# Reading a nanobody interface, mutation by mutation

The target is a 56B-like ribbon-helix-helix domain-containing protein from Nostocaceae.

Target sequence: MTVANNEITEFTVVKGTIPKSLKIQFKVFCVKKNLEMSEVLETLIKQWIQTGATIPQLSSHLVQDELEEIKGYIPKNLKYQFKVLCKQKQVTMRSVLYALITKLMEKDSFRE

Starting nanobody, numbered sequentially along the chain: EVQLVESGGGVVQPGRSLRLSCAASGFPIEYRYMHWVRQAPGKGLEWIGNIFLLGVTDYNPSLKSLVTISRDDSTNTLYLQMNSLRAEDTAIYYCAKSSKGVSTGSNIDLLAYWGKGTLVTVSS

Predicted structure:
């Protein structure tokens, strides 16, 4: 109906904390595939919610890296849903994002 | 060169199901928003839905219970499954691809690449 109403075009920040090597890999993936990092983060969160928000099971990296922040902008309502589900599952948004990015990069490495 | 070719249209009886295909070439569909749009005789374009990275879909709420969008990344093919077809589902069905850098959502005016369409006629 009206564009002013809230189909919630308002975006807000979401942050993750990931190893430096993974952050570089993710940024390279986005550039090579001509994807915006925020679109990918939004999609990862949507998929996680749509597939039942299962607690990610990822092994820790074998290689020790400095942890770095990664951020993106996602719809405010999506962040709220994400936050609520993380709280219900007793996980943090940061840990879920780390796991989701890791799984995406594992799938991408098999395709190259 | 981006090319989109729809197929699978035809005459089908009311209440039946039909699956349309869209063969894409020139880019991997896995990394782009891919859309289905239809145009009934004498009507405007109606957005059906899209699919994006990781198979995440979004649908026109009025059609959500009737359609399913999927794809096969290994064959670079987009699909539209339609169930319980009705006479009002008679339309030309197009697959389309959004331009990079602008979210299109349901805004079909921003779709840059279109196939030629495939006609579905629902008739007894």
């Amino acid at each position: 109906m009206t564009v002013a109403n809230n189909e919630i075009t308002e975006f807000t920040v979401v942050k993750g904390t990931i190893p430096k090597s993974l952050k570089i890999q993710f940024k390279v993936f986005c550039v090579k595939k001509n994807l915006e990092m925020s679109e990918v983060l939004e999609t990862l969160i949507k998929q996680w919610i749509q597939t039942g928000a299962t607690i990610p099971q990822l092994s820790s990296h074998l290689v020790q890296d400095e942890l770095e922040e990664i951020k993106g902008y996602i719809p405010k309502n999506l962040k709220y849903q994400f936050k609520v589900l993380c709280k219900q599952k007793q996980v943090t948004m940061r840990s879920v994002l780390y796991a989701l990015i890791t799984k995406l990069m594992e799938k991408d490495s098999f395709r190259e | 060169e981006v090319q989109l070719v729809e197929s699978g249209g035809g005459v089908v009886q009311p209440g039946r199901s039909l699956r349309l295909s869209c063969a894409a070439s020139g880019f991997p569909i896995e990394y782009r928003y891919m859309h289905w749009v239809r145009q009934a005789p004498g009507k405007g374009l109606e957005w059906i839905g899209n699919i994006f990275l990781l198979g995440v879909t979004d649908y026109n709420p009025s059609l959500k219970s009737l359609v399913t969008i999927s794809r096969d990344d290994s064959t670079n093919t987009l699909y539209l499954q339609m169930n319980s077809l009705r006479a009002e589902d008679t339309a030309i069905y197009y697959c389309a691809k959004s331009s990079k850098g602008v979210s299109t959502g349901s805004n079909i005016d921003l779709l840059a690449y279109w196939g030629k369409g495939t006609l579905v006629t629902v008739s007894s």

Every structure and binding effect here is computed rather than measured, so treat each as a plausible estimate.

## Y31I, R32T and K100R

Up, down, or flat: where does predicted binding go after the binder mutations Y31I, R32T and K100R? Down, by a long way. In the starting binder's CDR1 loop, Tyr31 rests against target Phe29, Lys33 and Leu35, and Arg32 hydrogen-bonds to the backbone of target Lys33. Lys100, in CDR3, only grazes target Asn34.

The variant cannot be placed reliably on the target. Losing the CDR1 contacts is a plausible cause, though the mutations are not tested separately. The start remains the running best.

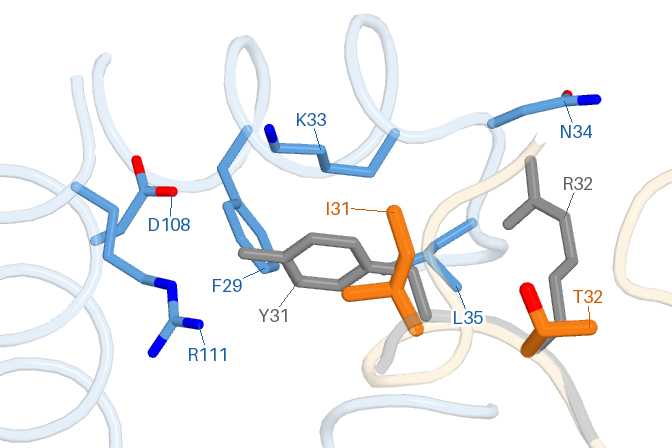
Y31I and R32T laid onto the earlier pose near target Phe29, Lys33 and Leu35, with old side chains gray, new ones orange and target residues blue. Each close-up shows one of several predicted models, with close polar atoms joined by dashes; the description keeps to bonds found in a majority of the models.

## L53F

Does L53F leave predicted binding unchanged? No, it goes up. Binder Leu53, in CDR2, touches target Val40, whereas phenylalanine reaches target Phe29 and Leu104 instead. Its neighbor Leu54 also gains contact with target Thr43. The larger nonpolar side chain probably covers this hydrophobic patch more fully. L53F enters the running best.

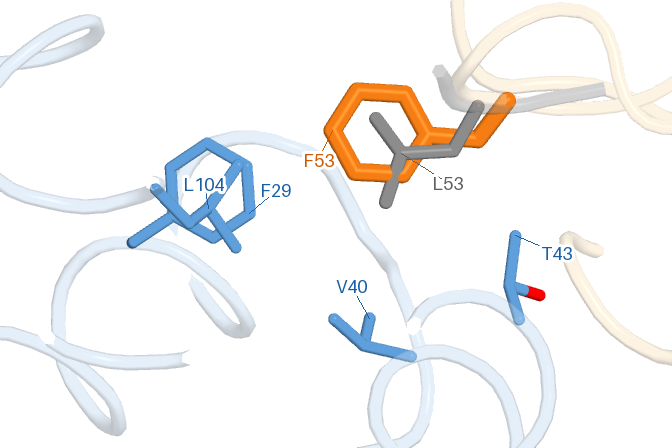
L53F among target Phe29, Val40, Thr43 and Leu104.

## K100P

Does K100P weaken the modelled interaction between binder and target? Yes, it does. Binder Lys100 has no consistent partner here, and proline merely brushes target Asn34. Further along CDR3, however, Ser103 loses its backbone hydrogen bond to target Glu39. Proline restricts the backbone, so it may favor a loop shape that suits this sequence poorly. The running best keeps Lys100.

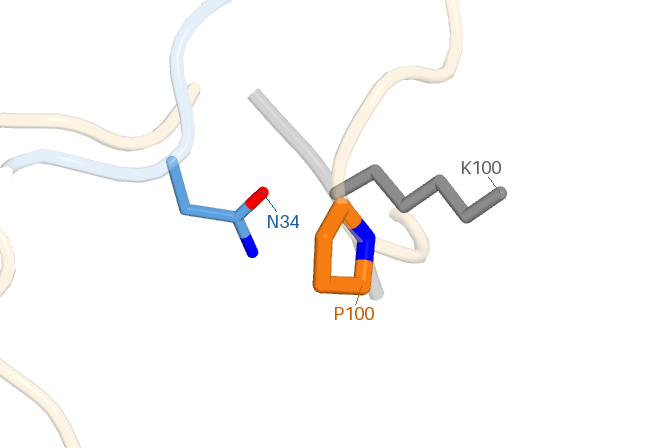
K100P beside target Asn34.

## L54I, G105V and S106N

Is the variant with L54I, G105V and S106N predicted to be the better binder? No, it is predicted to be worse. In CDR2, Leu54 lies against target Thr43, Leu44 and Gln47, and its backbone hydrogen-bonds to that glutamine. Isoleucine, which branches closer to the backbone, loses the bond and the Leu44 contact.

Neither new CDR3 residue holds on to the target, and binder Ser103 loses its bond to target Glu39. A new salt bridge from binder Asp58 to target Lys46 apparently cannot compensate. None of these mutations is kept.

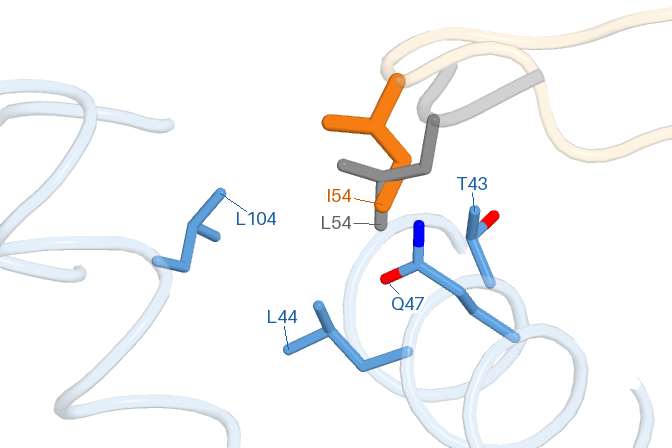
L54I with target Thr43, Leu44, Gln47 and Leu104.

## L54F, S103K and S106G

Is computed binding up, down, or flat after L54F, S103K and S106G? Sharply down. This step alters binder Leu54, which sits on the target helix bearing Gln47, along with Ser103, bonded to target Glu39, and Ser106, which skims target Asn6. No dependable bound structure emerges. Phenylalanine might crowd the helix, but the CDR3 mutations could equally be responsible. The running best stands.

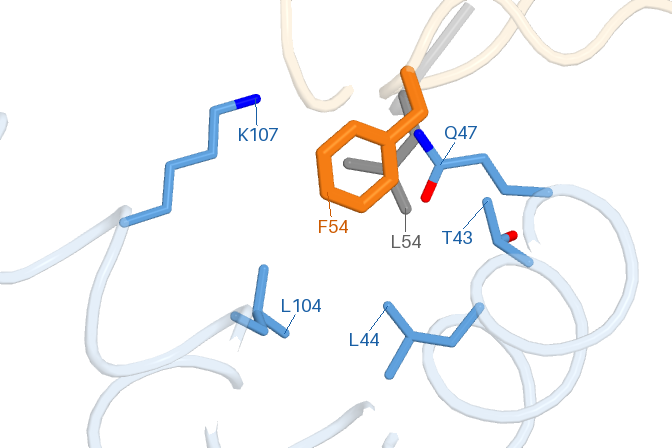
L54F near target Thr43, Leu44, Gln47 and Lys107.

## F53L, K100P and S103R

Do F53L, K100P and S103R leave binding unchanged? No, it is predicted to rise. Where binder Ser103 offers only a backbone bond to target Glu39, arginine lies along target Phe11, Ser38 and Glu39, hydrogen-bonds to the backbones of Ser38 and Tyr73, and forms a salt bridge with Glu42. Its length and positive charge seem well matched to this acidic site. Binder Pro100 meets target Asn34, and Leu53 returns to target Val40.

The binder also shifts: its Leu54 trades target Thr43 for Leu104, its Asp58 pairs with target Lys46, and its Gly101 backbone bonds to target Glu39. Since K100P alone hurts and F53L undoes a gain, Arg103 is a tempting explanation, but it is not isolated. All three mutations pass into the running best.

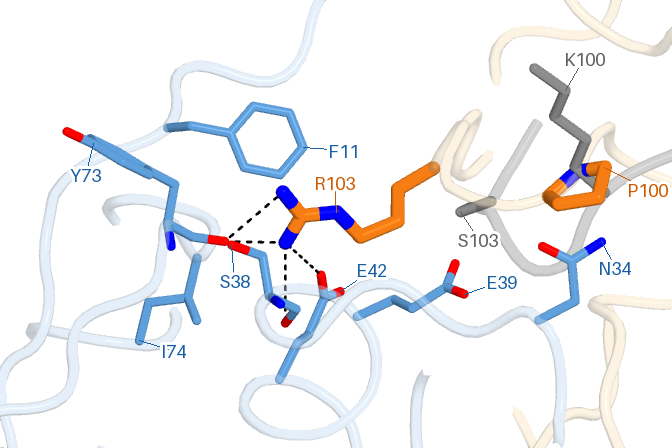
S103R and K100P with target Phe11, Asn34, Ser38, Glu39, Glu42 and Tyr73.

## F52Y

Does F52Y weaken the predicted interaction? Yes, greatly. Binder Phe52, in CDR2, nestles against target Leu35, Glu39 and Thr43. Tyrosine keeps those contacts and adds a hydrogen bond to Glu39, so the contacts do not explain the drop. Perhaps stripping water from the hydroxyl costs more than the bond repays. An extra hydrogen bond need not be a gain, and Phe52 stays.

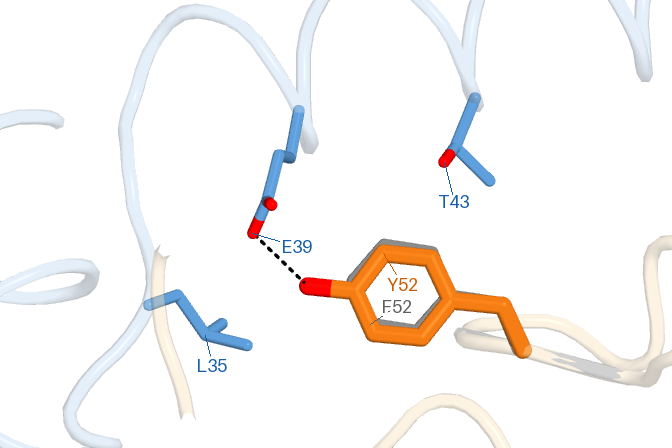
F52Y against target Leu35, Glu39 and Thr43.

## M34L, D58E and D109G

Should we expect a better binder from M34L, D58E and D109G? No, the prediction is comparable. At binder position 58, in CDR2, glutamate preserves both the negative charge and the salt bridge to target Lys46. Position 34 of CDR1 has no lasting target contact either way, and D109G in CDR3 removes only a faint touch on target Asn6. Little changes at the interface, and the running best is retained.

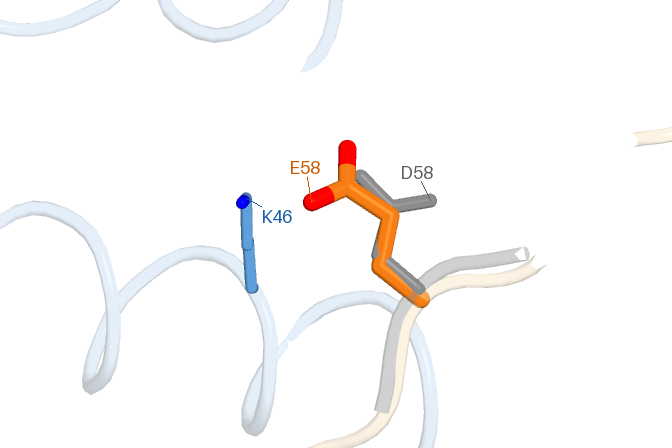
D58E opposite target Lys46.

## R32L, D58Y and I108Y

Up, down, or flat: what is expected of binding after R32L, D58Y and I108Y? Far down, with no trustworthy placement of the binder. Leucine's side chain cannot reproduce the hydrogen bonds from binder Arg32 to the backbones of target Lys33 and Asn34. Tyrosine lacks the charge that pairs binder Asp58 with target Lys46. Ile108, in CDR3, hardly reaches target Ala4, so the polar losses look the likelier causes, though neither is isolated. The variant is dropped.

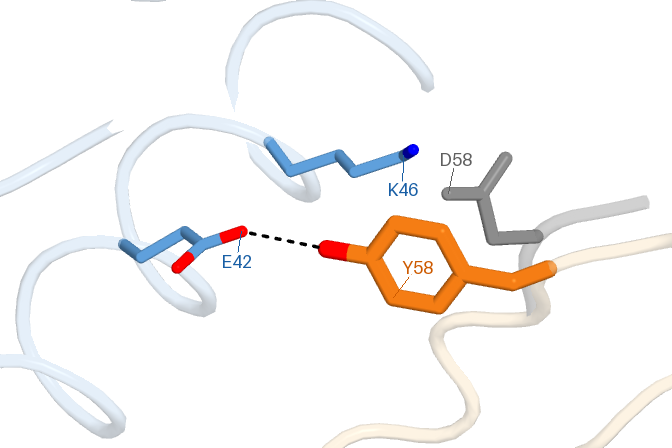
D58Y near target Glu42 and Lys46.

## R32Y, L54V and V56P

Is modelled binding unchanged by R32Y, L54V and V56P? No, it falls steeply. Besides replacing Arg32, this step changes two CDR2 contacts: Leu54 with target Gln47, Leu104 and Lys107, and Val56 with target Thr43, Lys46 and Gln47. Valine has less reach than leucine, and proline may distort the loop, but the variant's structure is too uncertain to tell. The running best holds.

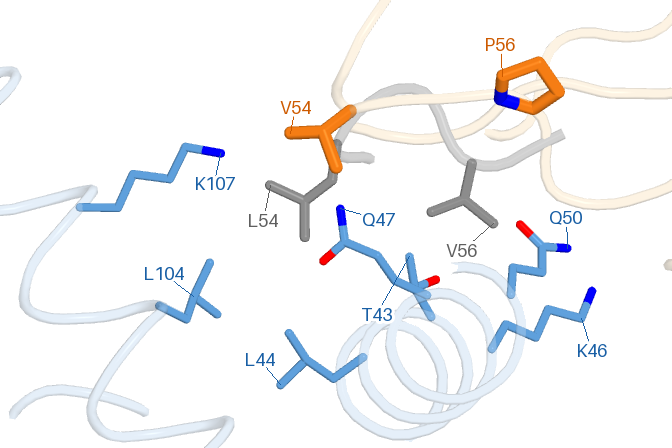
L54V and V56P laid onto the earlier pose beside target Thr43, Lys46, Gln47, Leu104 and Lys107.

## F52I

Does F52I loosen the binder's predicted hold on the target? Yes, severely, and no convincing complex remains. Isoleucine is hydrophobic too, but its branched chain presumably cannot replace a flat ring against target Leu35, Glu39 and Thr43. Taken with F52Y, this suggests a site that wants phenylalanine's shape without a polar tip. The running best keeps Phe52.

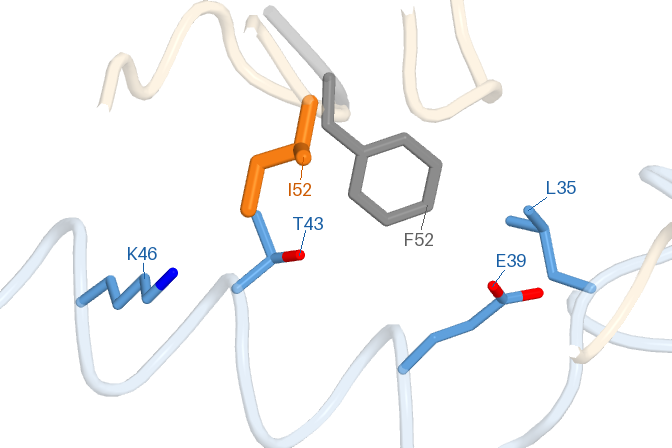
F52I with target Leu35, Glu39, Thr43 and Lys46.

## Y31G

Is the Y31G variant predicted to bind better? No, much worse. Binder Tyr31 leans on target Lys33 and Leu35, while glycine scarcely reaches Leu35. Binder Glu30 gains a salt bridge to target Lys33, and Leu53 picks up target Phe29, yet these do not make up the difference. Removing the ring likely sacrifices buried surface and may also loosen CDR1. Tyr31 stays.

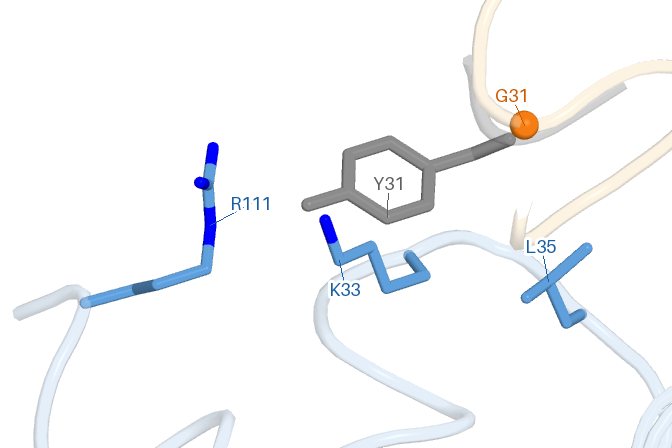
Y31G near target Lys33, Leu35 and Arg111.

## D58K, R103N and S106L

Does predicted binding go up, go down, or stay flat with D58K, R103N and S106L? It goes far down, and the binder finds no clear position. D58K puts a positive charge where aspartate pairs with target Lys46. Asparagine lacks the reach and charge that link binder Arg103 to target Glu42, and S106L replaces a serine bonded to the backbone of target Asn5. Any of these could contribute, and none is carried forward.

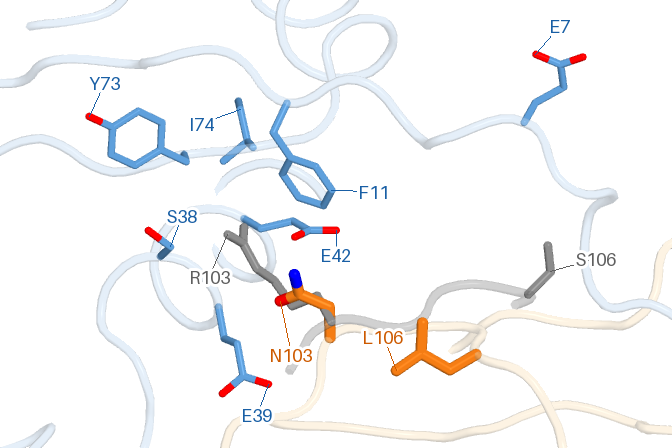
R103N and S106L with target Glu7, Phe11, Glu39, Glu42 and Tyr73.

## Y31F, R32S and G101Q

Do Y31F, R32S and G101Q leave computed binding where it is? No, it drops a great deal. Binder Phe31 preserves the contacts with target Lys33 and Leu35, but Ser32 loses arginine's hold on target Lys33 and Asn34. In CDR3, Gln101 exchanges glycine's backbone bond to target Glu39 for a hydrogen bond to target Asn34 and contacts from there through Glu36. The lost bonds may outweigh the new ones. The running best is unchanged.

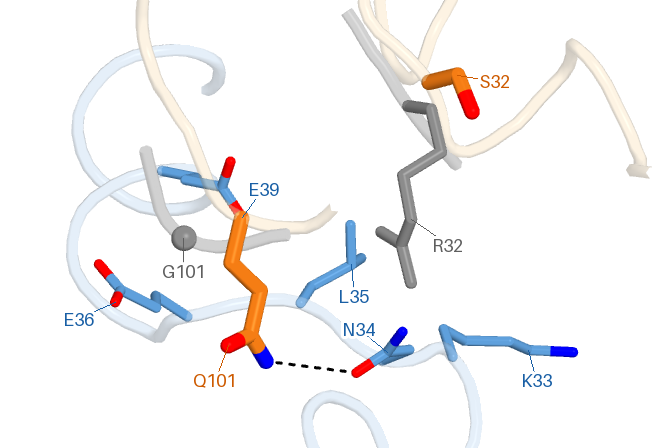
G101Q and R32S beside target Lys33, Asn34, Leu35, Glu36 and Glu39.

## L53M, D109G and A112P

Do L53M, D109G and A112P weaken the interaction? No, it is predicted to tighten. Binder Leu53 touches only target Val40, whereas methionine spreads across target Phe29, Leu35, Val40, Thr43 and Leu104. Its flexible, unbranched chain thus reaches the partners of both leucine and phenylalanine.

Neither Gly109 nor Pro112 in CDR3 engages the target. That makes Met53 the most visible change, although effects on loop shape cannot be excluded. All three mutations join the running best.

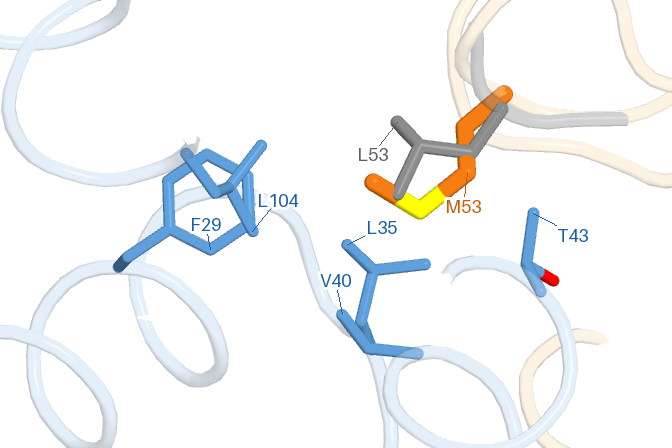
L53M among target Phe29, Leu35, Val40, Thr43 and Leu104.

## E30Y, F52Y and D58G

Is the variant carrying E30Y, F52Y and D58G the better binder in the prediction? No, it is far worse. In CDR1, Tyr30 touches target Arg111 but loses glutamate's salt bridge to it. Binder Tyr52 lets go of target Leu35, and Gly58 gives up a marginal contact with target Lys46.

Although binder Leu54 gains contacts with target Thr43, Leu44 and Gln47, Tyr31 loses a hydrogen bond to target Arg111, and Met53 leaves target Val40 and Thr43. F52Y is damaging alone, so the share of the other mutations is unclear. The running best stands.

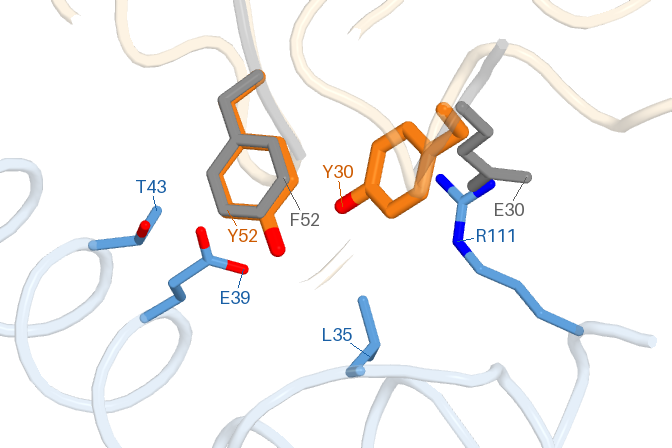
F52Y and E30Y with target Leu35, Glu39, Thr43 and Arg111.

## M53N

Up, down, or flat: how does modelled binding respond to M53N? Down, heavily, leaving no reliable bound arrangement. Asparagine brings a short, polar amide to the largely hydrophobic patch around target Phe29, Val40 and Leu104. Since leucine, phenylalanine and methionine are all accommodated at binder position 53, nonpolar bulk appears to be the requirement. Met53 stays.

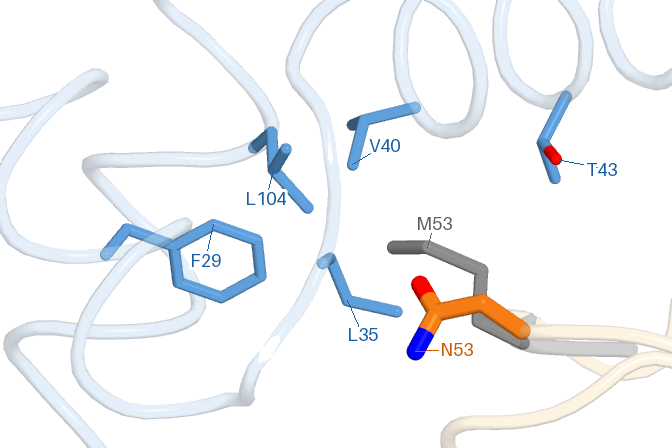
M53N near target Phe29, Leu35, Val40, Thr43 and Leu104.

## E30H, Y31F and R32S

Do E30H, Y31F and R32S leave binding unchanged? No, a large fall is predicted. Binder His30 loses the salt bridge to target Arg111. Phe31 still lies against target Phe29, Lys33 and Leu35, but lacks the hydroxyl to bond with that arginine. Ser32 no longer holds the target backbone, and Met53 slips off target Leu35. The ring contacts alone seem insufficient without CDR1's polar links, and the running best remains.

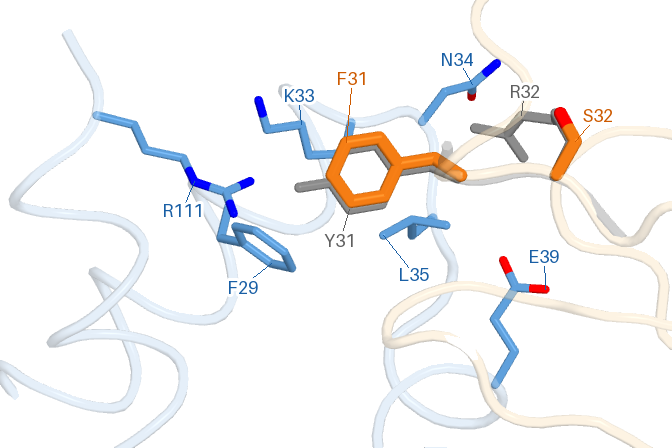
Y31F and R32S with target Phe29, Lys33, Asn34, Leu35 and Arg111.

## The overall best design

The best design differs from the start by L53M, K100P, S103R, D109G and A112P. It is predicted to bind far better, and its interface is modelled with confidence.

Final sequence: EVQLVESGGGVVQPGRSLRLSCAASGFPIEYRYMHWVRQAPGKGLEWIGNIFMLGVTDYNPSLKSLVTISRDDSTNTLYLQMNSLRAEDTAIYYCAKSSPGVRTGSNIGLLPYWGKGTLVTVSS

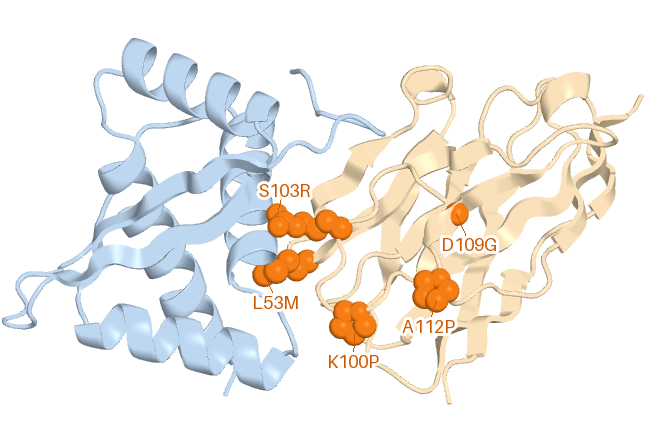
The whole final complex, with the target pale blue, the binder pale orange and side chains that differ from the start as orange spheres.

## What does this target want from a binder?

The predictions favor a nonpolar center in CDR2. Phenylalanine at 52 covers target Leu35, Glu39 and Thr43, while a sizeable hydrophobic residue at 53, methionine in the best design, fills the patch around target Phe29, Val40 and Leu104. Binder Leu54 and Val56 flank target Gln47, and the backbone of Thr57 bonds to target Gln50.

Around that center, they favor matched polar partners. In CDR1, that means glutamate at 30 for target Arg111, tyrosine at 31 against target Lys33 and Leu35, and arginine at 32 for the target backbone. In CDR3, it means arginine at 103 reaching target Glu42, with Pro100 supported only in that company. Either acidic residue serves at binder position 58, near target Lys46.

The clearest things to avoid are tyrosine or isoleucine at 52, a small polar residue at 53, and loss of the ring at 31. Every variant replacing Arg32, Leu54 or Arg103 is also predicted to bind worse, though always alongside other mutations, so keeping them is the cautious choice.